Interviewer: The binder covers a surface of helices, strands and loops, mixing hydrophobic and charged side chains, on a Roadblock/LAMTOR2 domain-containing protein from unclassified Candidatus Altiarchaeales.

The target sequence is: MKLGNARGMEEHEEEKAKKKAHISKKQSFENLLRNLEISVKGIRGLAIITKNGLPVAVKLPRDVDIETFSGMSAAMYGAAETTMMELRGGHMYWVYTETEDCTLVVIDAGPSALLVSLVRSGANIGLVLMRLKIAANEVKNLIG

The starting 64-residue minibinder is: MSKEALKKFFEQAKGMLKLVAMLEEDGVPVSDKMLEAAEKMEEKAKEIIKEYPDDPELYKDYLS

A model of the two together, with the target as the first chain:
């Protein structure tokens, strides 16, 4: 019975359901960044990058060079981390730099990753940092 | 390198390998730059292990 075997139909629907239910890790990163952007006032850009300065997922303004931004953010974090190790300051959580127009925040997101945010001037930086710490922990857990 | 810096390196190297494996498992293209970075970290890890054969605490999690 060529088409009388319901097993073939069940296997197709089951495979389709499994694929639909499985969210890729890359999509999970992108969802995390979108949720941050929506829920935290003042965020103008977000990225997940490796500690070597390579982009994993980004939500940045179109005029930002992603590779340059990623490399420079990681370099800034690494320099600060090295400084704090020399001073025996314990585990470094984040580094940020503030100008009249914006603040760039780089937060530890586990052994291999950083969460980076560009934040407008006038934002509640304390609230932003708190939300970014939570998100960075989610990134850490996603990578494992 | 201090012991603290060495432990940090091995944690970072292990984390990078996990990230690459995760992206490959999901079928996400991993950039050549990221693969090259992971390879360089593995080579450096081998060199450090050769220099510290009596201190397996520094890298046992990395090897596991």

How should we read the trials?

Designer: Every structure and binding outcome here is computed, and none is measured. Each trial makes replacements in the binder and is compared with the reference, the best design so far.

Interviewer: What comes of Gln12 to Glu, Met16 to Ile and Lys46 to Leu?

Designer: Predicted affinity is far lower. In the reference, Gln12 and Met16 on the first helix rest against target Lys51 and Thr50, while Lys46 on the second has no steady partner. The variant cannot be placed reliably, so contacts offer no explanation.

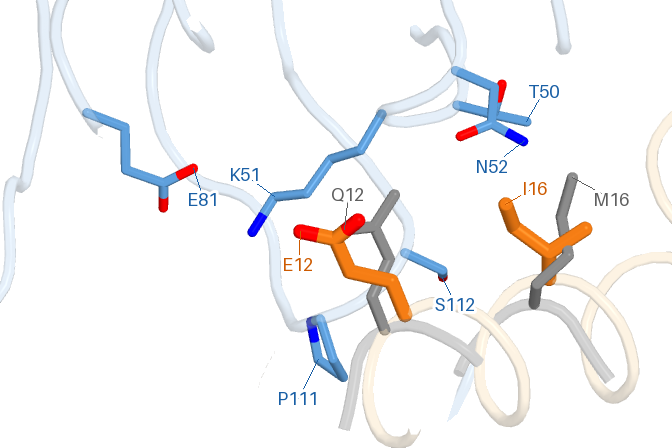
Gln12 to Glu and Met16 to Ile near target Thr50 and Lys51, with old side chains gray, new ones orange and target residues blue. Only one of the repeated predictions is pictured each time, with dashes for its possible hydrogen bonds; the text goes by what most predictions agree on, which may be fewer bonds.

Interviewer: And Asp26 to Tyr with Met34 to Ile?

Designer: The modelled interface deteriorates. Tyr26 trades aspartate's contact with target Lys25 for His22, Ile23 and Lys26, and Ile34 adds target Thr50 to Leu54. Binder Gln12 leaves target Lys51. Losing a negative charge near lysines may outweigh the extra packing.

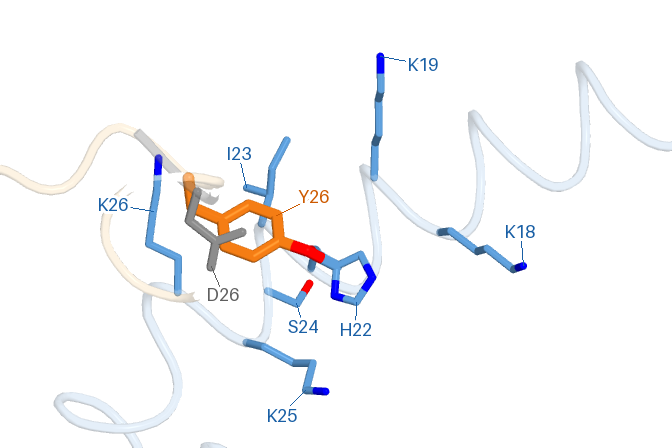
Asp26 to Tyr beside target His22, Ile23, Lys25 and Lys26.

Interviewer: What about Met16 to His and Lys33 to Asn?

Designer: Together they are predicted to be neutral. His16 only grazes target Thr50. Asn33, on the second helix, keeps target Leu54 but loses the salt bridge to Glu67, while binder Leu19 gains target Phe29. That bridge seems dispensable.

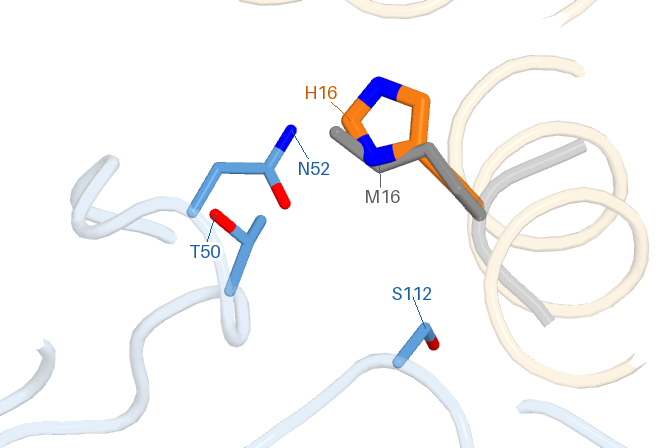
Met16 to His near target Thr50, Asn52 and Ser112.

Interviewer: How do Gln12 to Tyr, Asp26 to Glu and Ala37 to Met fare?

Designer: They are predicted to be severely damaging. All add bulk, near target Lys51, Lys25 and Leu54 respectively, but without a trustworthy pose crowding is only a guess.

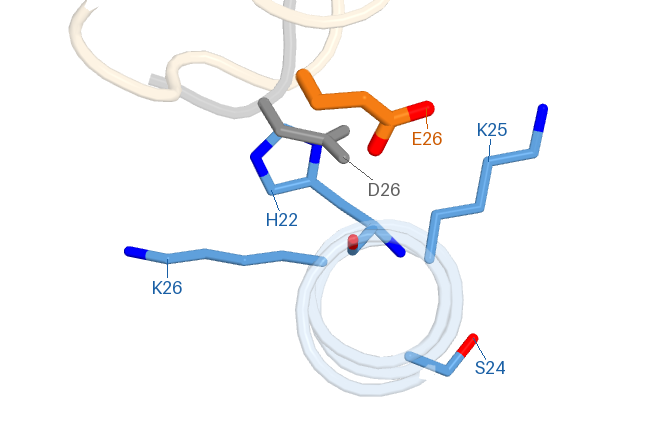
Asp26 to Glu near target Ser24, Lys25 and Lys26.

Interviewer: Leu19 to Phe with Lys33 to Arg?

Designer: This variant is predicted to bind far more weakly, and its position is uncertain. Leu19 normally lies against target Ile143, where a rigid ring might not fit, though the arginine could also be responsible.

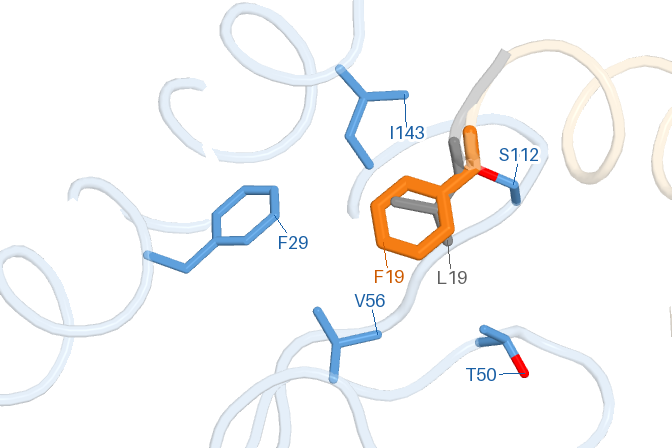
Leu19 to Phe near target Phe29, Val56 and Ile143.

Interviewer: What happens with Ala5 to Tyr, Met16 to Leu and Lys33 to Ser?

Designer: Predicted affinity is lower. Tyr5, early in the first helix, reaches target Met85 and hydrogen-bonds to Glu86. However, Leu16 loosens against target Thr50, Ser33 lacks the bridge to target Glu67, and binder Asp26 leaves target Lys25. The new contacts apparently fail to compensate.

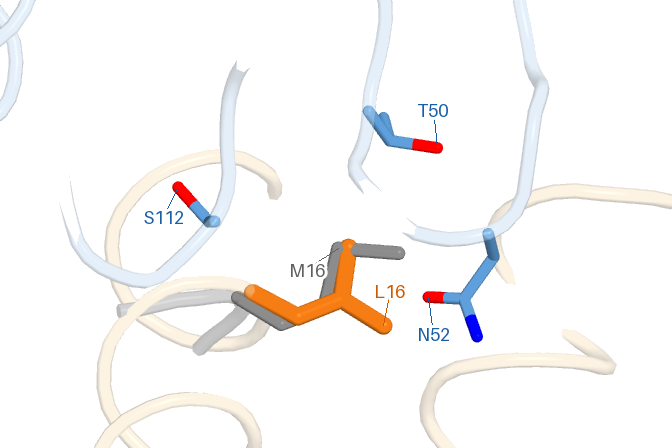
Met16 to Leu near target Thr50, Asn52 and Ser112.

Interviewer: And Glu11 to Lys with Asp26 to Phe?

Designer: The pair is predicted to be highly deleterious, with no dependable pose. Glu11 only brushes target Pro111 in the reference, and Asp26 meets target Lys25. Both acids disappear, which may suit this lysine-bearing surface poorly.

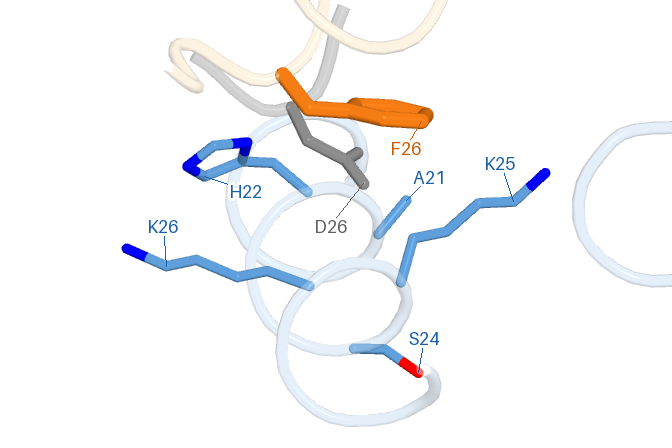
Asp26 to Phe near target Lys25 and Lys26.

Interviewer: How about Lys8 to Leu, Gly15 to Phe and Lys33 to Glu?

Designer: The modelled interface deteriorates sharply, leaving no credible arrangement. Neither replacement for lysine can keep the bridges to target Glu81 and Glu67. Gly15's backbone hydrogen-bonds to target Ser112, an approach probably too close for a ring.

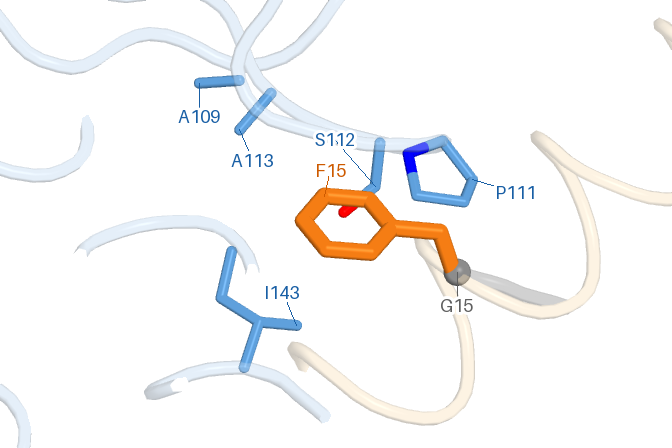
Gly15 to Phe near target Pro111 and Ser112, with the variant laid onto the earlier design's pose.

Interviewer: What of Ala5 to Trp with Lys8 to Leu?

Designer: Predicted affinity is much lower, and docking is unresolved. Tryptophan adds bulk near target Met85, while leucine cannot pair with target Glu81. I suspect the lost charge, though it is not isolated.

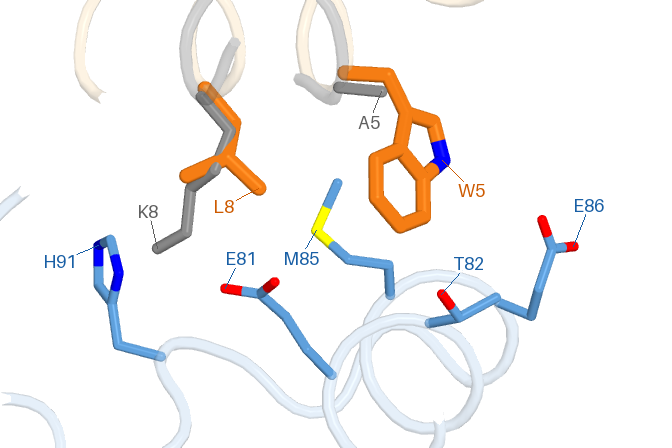
Lys8 to Leu and Ala5 to Trp near target Glu81 and Met85.

Interviewer: And Gln12 to Glu with Ala37 to Tyr?

Designer: These are predicted to be beneficial, and the variant becomes the reference. Glu12 stays against target Lys51, now with a complementary charge. Tyr37 reaches from the second helix to target Asn52, and binder Met16 gains target Ser112. Either replacement could deserve the credit.

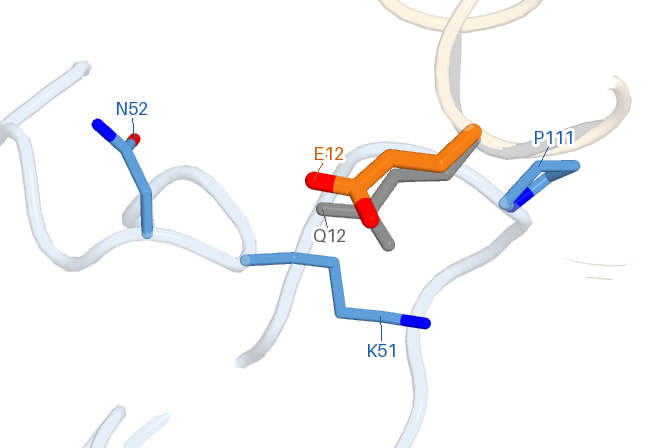
Gln12 to Glu near target Lys51, Asn52 and Pro111.

Interviewer: What follows from Met16 to Ile, Val28 to Asp and Pro29 to Asp?

Designer: The modelled interface improves, so all are carried forward. In the binder's loop, Asp28 adds a hydrogen bond to the backbone of target Lys26, while Asp29 has no steady partner. Both may suit the nearby positive charge. Ile16 touches less than methionine and binder Gly15 loses its hydrogen bond, but binder Tyr37 gains target Thr50 and Leu54, and binder Leu19 gains target Phe29. Glu12 and Ile16 both appeared in the first trial, so their companions evidently matter.

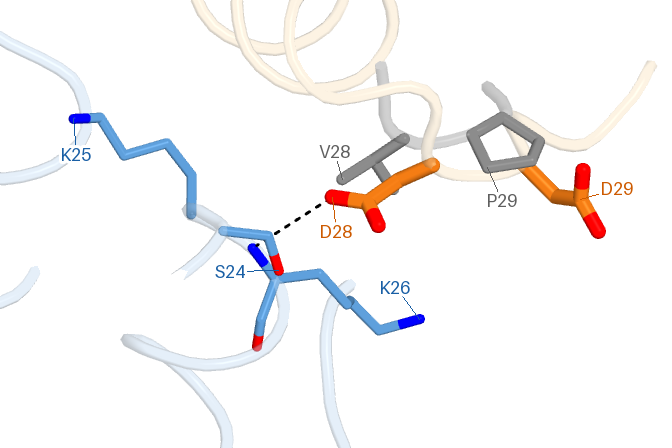
Val28 to Asp and Pro29 to Asp near target Ser24, Lys25 and Lys26.

Interviewer: Then Glu11 to Asp, Ile16 to Val and Met22 to Gln?

Designer: This design is predicted to bind more tightly and takes over as the reference. Asp11 settles against target Pro111, while Val16 just skims target Ser112. Gln22 keeps target Lys25 and hydrogen-bonds to the backbone of Ile143, which methionine's side chain cannot do. Binder Met34 gains target Thr50, though binder Asp28 loses its hydrogen bond.

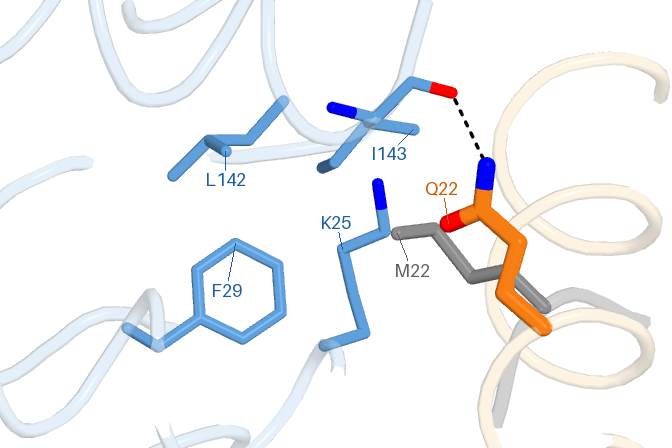
Met22 to Gln near target Lys25, Phe29 and Ile143.

Interviewer: What about Lys8 to Ser, Gln22 to Glu and Met34 to Ile?

Designer: They are predicted to be very damaging. Ser8 loses the bridge to target Glu81, and Glu22, lacking an amide donor, loses the bond to target Ile143. Ile34 keeps methionine's partners. The polar losses seem likelier causes, despite new hydrogen bonds from binder Asp28.

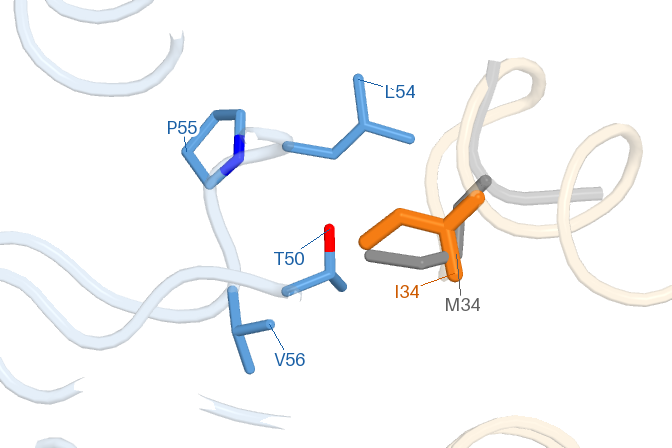
Met34 to Ile near target Thr50 and Leu54.

Interviewer: Lys8 to Ala with Tyr37 to Ile?

Designer: Predicted affinity is far lower. Ala8 cannot reach target Glu81. Ile37 keeps target Asn52 and Leu54, but both it and binder Met34 lose target Thr50, suggesting the larger ring supports that patch.

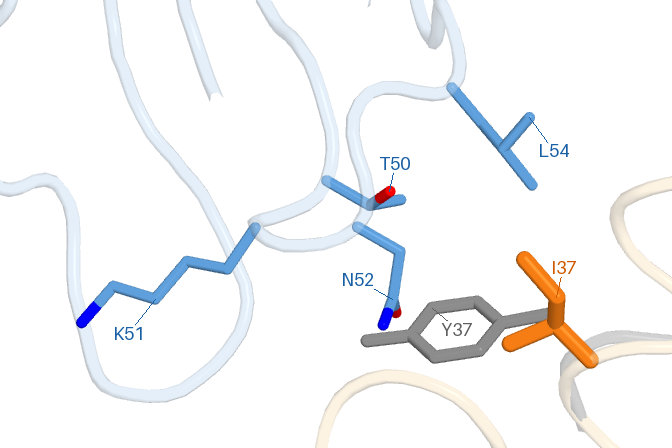
Tyr37 to Ile near target Thr50, Asn52 and Leu54.

Interviewer: And Val16 to Ala with Asp28 to Glu?

Designer: The combination is predicted to be deleterious. Ala16 still skims target Ser112 and Glu28 still rests on target Lys26, so the contacts do not explain it.

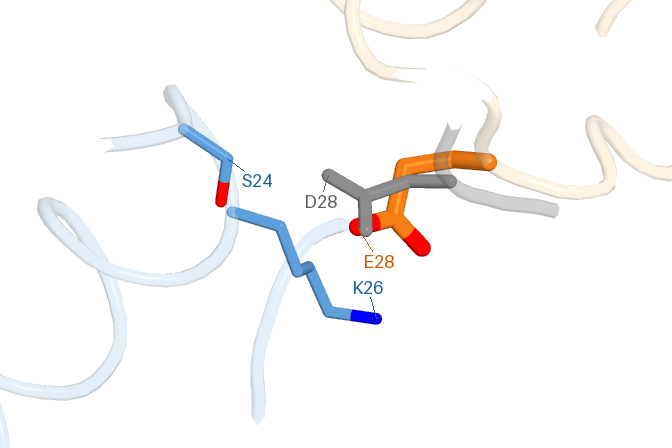
Asp28 to Glu near target Ser24 and Lys26.

Interviewer: How do Asp26 to Asn and Lys33 to Tyr fare?

Designer: The variant is predicted to bind much more weakly and finds no convincing pose. In the reference, Asp26 meets target Ser24 and hydrogen-bonds to the backbone of Lys25, while Lys33 lies on target Leu54. Lost charge or added bulk could be responsible.

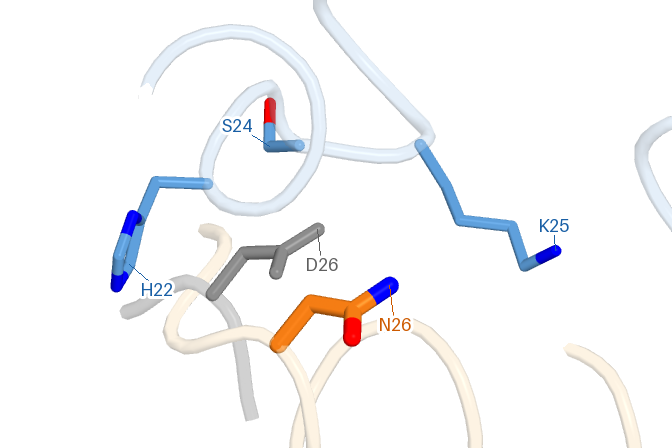
Asp26 to Asn near target His22, Ser24 and Lys25.

Interviewer: What about Lys8 to Glu, Asp28 to Thr and Tyr37 to Asp?

Designer: The modelled interface deteriorates drastically, with no reliable placement. Plausibly, Glu8 repels target Glu81, Thr28 gives up charge near target Lys26, and Asp37 covers target Leu54 poorly.

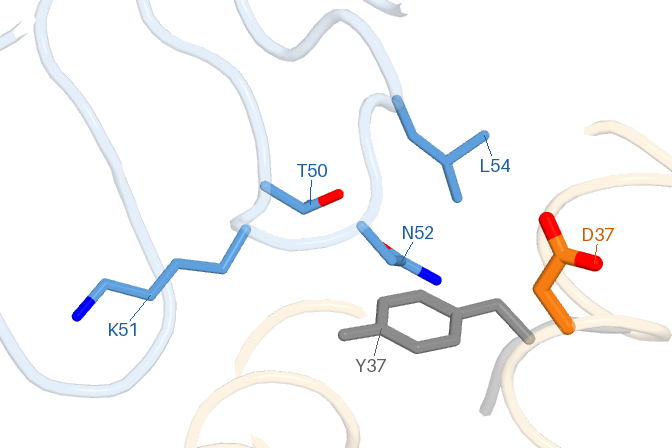
Tyr37 to Asp near target Thr50, Asn52 and Leu54.

Interviewer: And Leu23 to Tyr, Lys33 to Ser and Met34 to Gln?

Designer: Predicted affinity is much lower. Tyr23, on the first helix, reaches target Lys25, Lys26 and Phe29 and hydrogen-bonds to the backbone of Val56. Ser33 and Gln34 keep target Leu54, and Gln34 bonds to the backbone of target Pro55. Yet Gln34 and binder Tyr37 lose target Thr50, packing that may matter more than the added bonds.

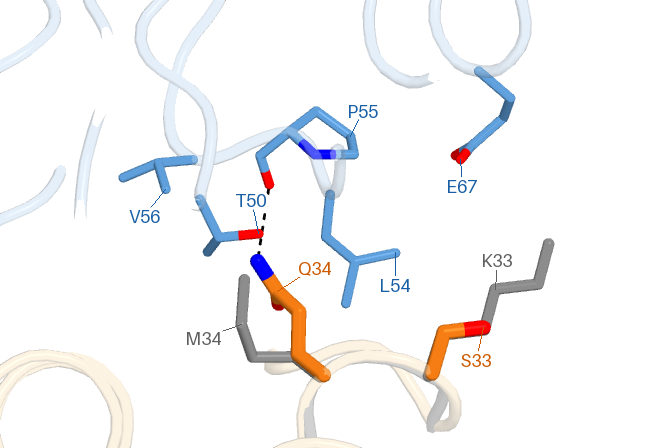
Met34 to Gln and Lys33 to Ser near target Thr50, Leu54 and Pro55.

Interviewer: Which design is best overall?

Designer: The twelfth trial's, with a confidently modelled interface and predicted binding far better than the start's. It carries Asp11, Glu12, Val16, Gln22, Asp28, Asp29 and Tyr37.

Its sequence is: MSKEALKKFFDEAKGVLKLVAQLEEDGDDVSDKMLEYAEKMEEKAKEIIKEYPDDPELYKDYLS

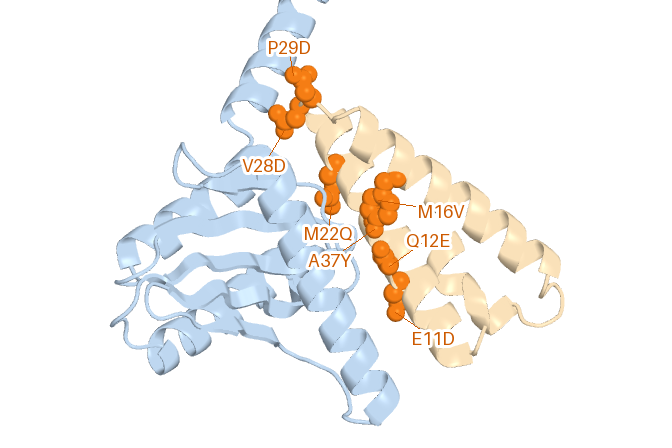
The final complex, with the target pale blue, the binder pale orange and side chains differing from the start as orange spheres.

Interviewer: What does this target want from a binder?

Designer: Along the binder's first helix, the predictions favor Lys8 opposite target Glu81, Asp11 against target Pro111, Lys18 bonding to target Gly144, leucine at 19 against target Phe29 and Val56, and an amide at 22 for the backbone of target Ile143. They favor short acids at binder positions 26 and 28, beside target Ser24 to Lys26. On the second helix, Met34 and Tyr37 cover target Thr50, Asn52 and Leu54, with Lys33 alongside.

Replacements came in groups, so individual credit is uncertain. Still, the predictions argue against replacing binder Lys8 or Asp26, putting rings at 15 or 19, or trading the packing on target Thr50 for extra contacts elsewhere.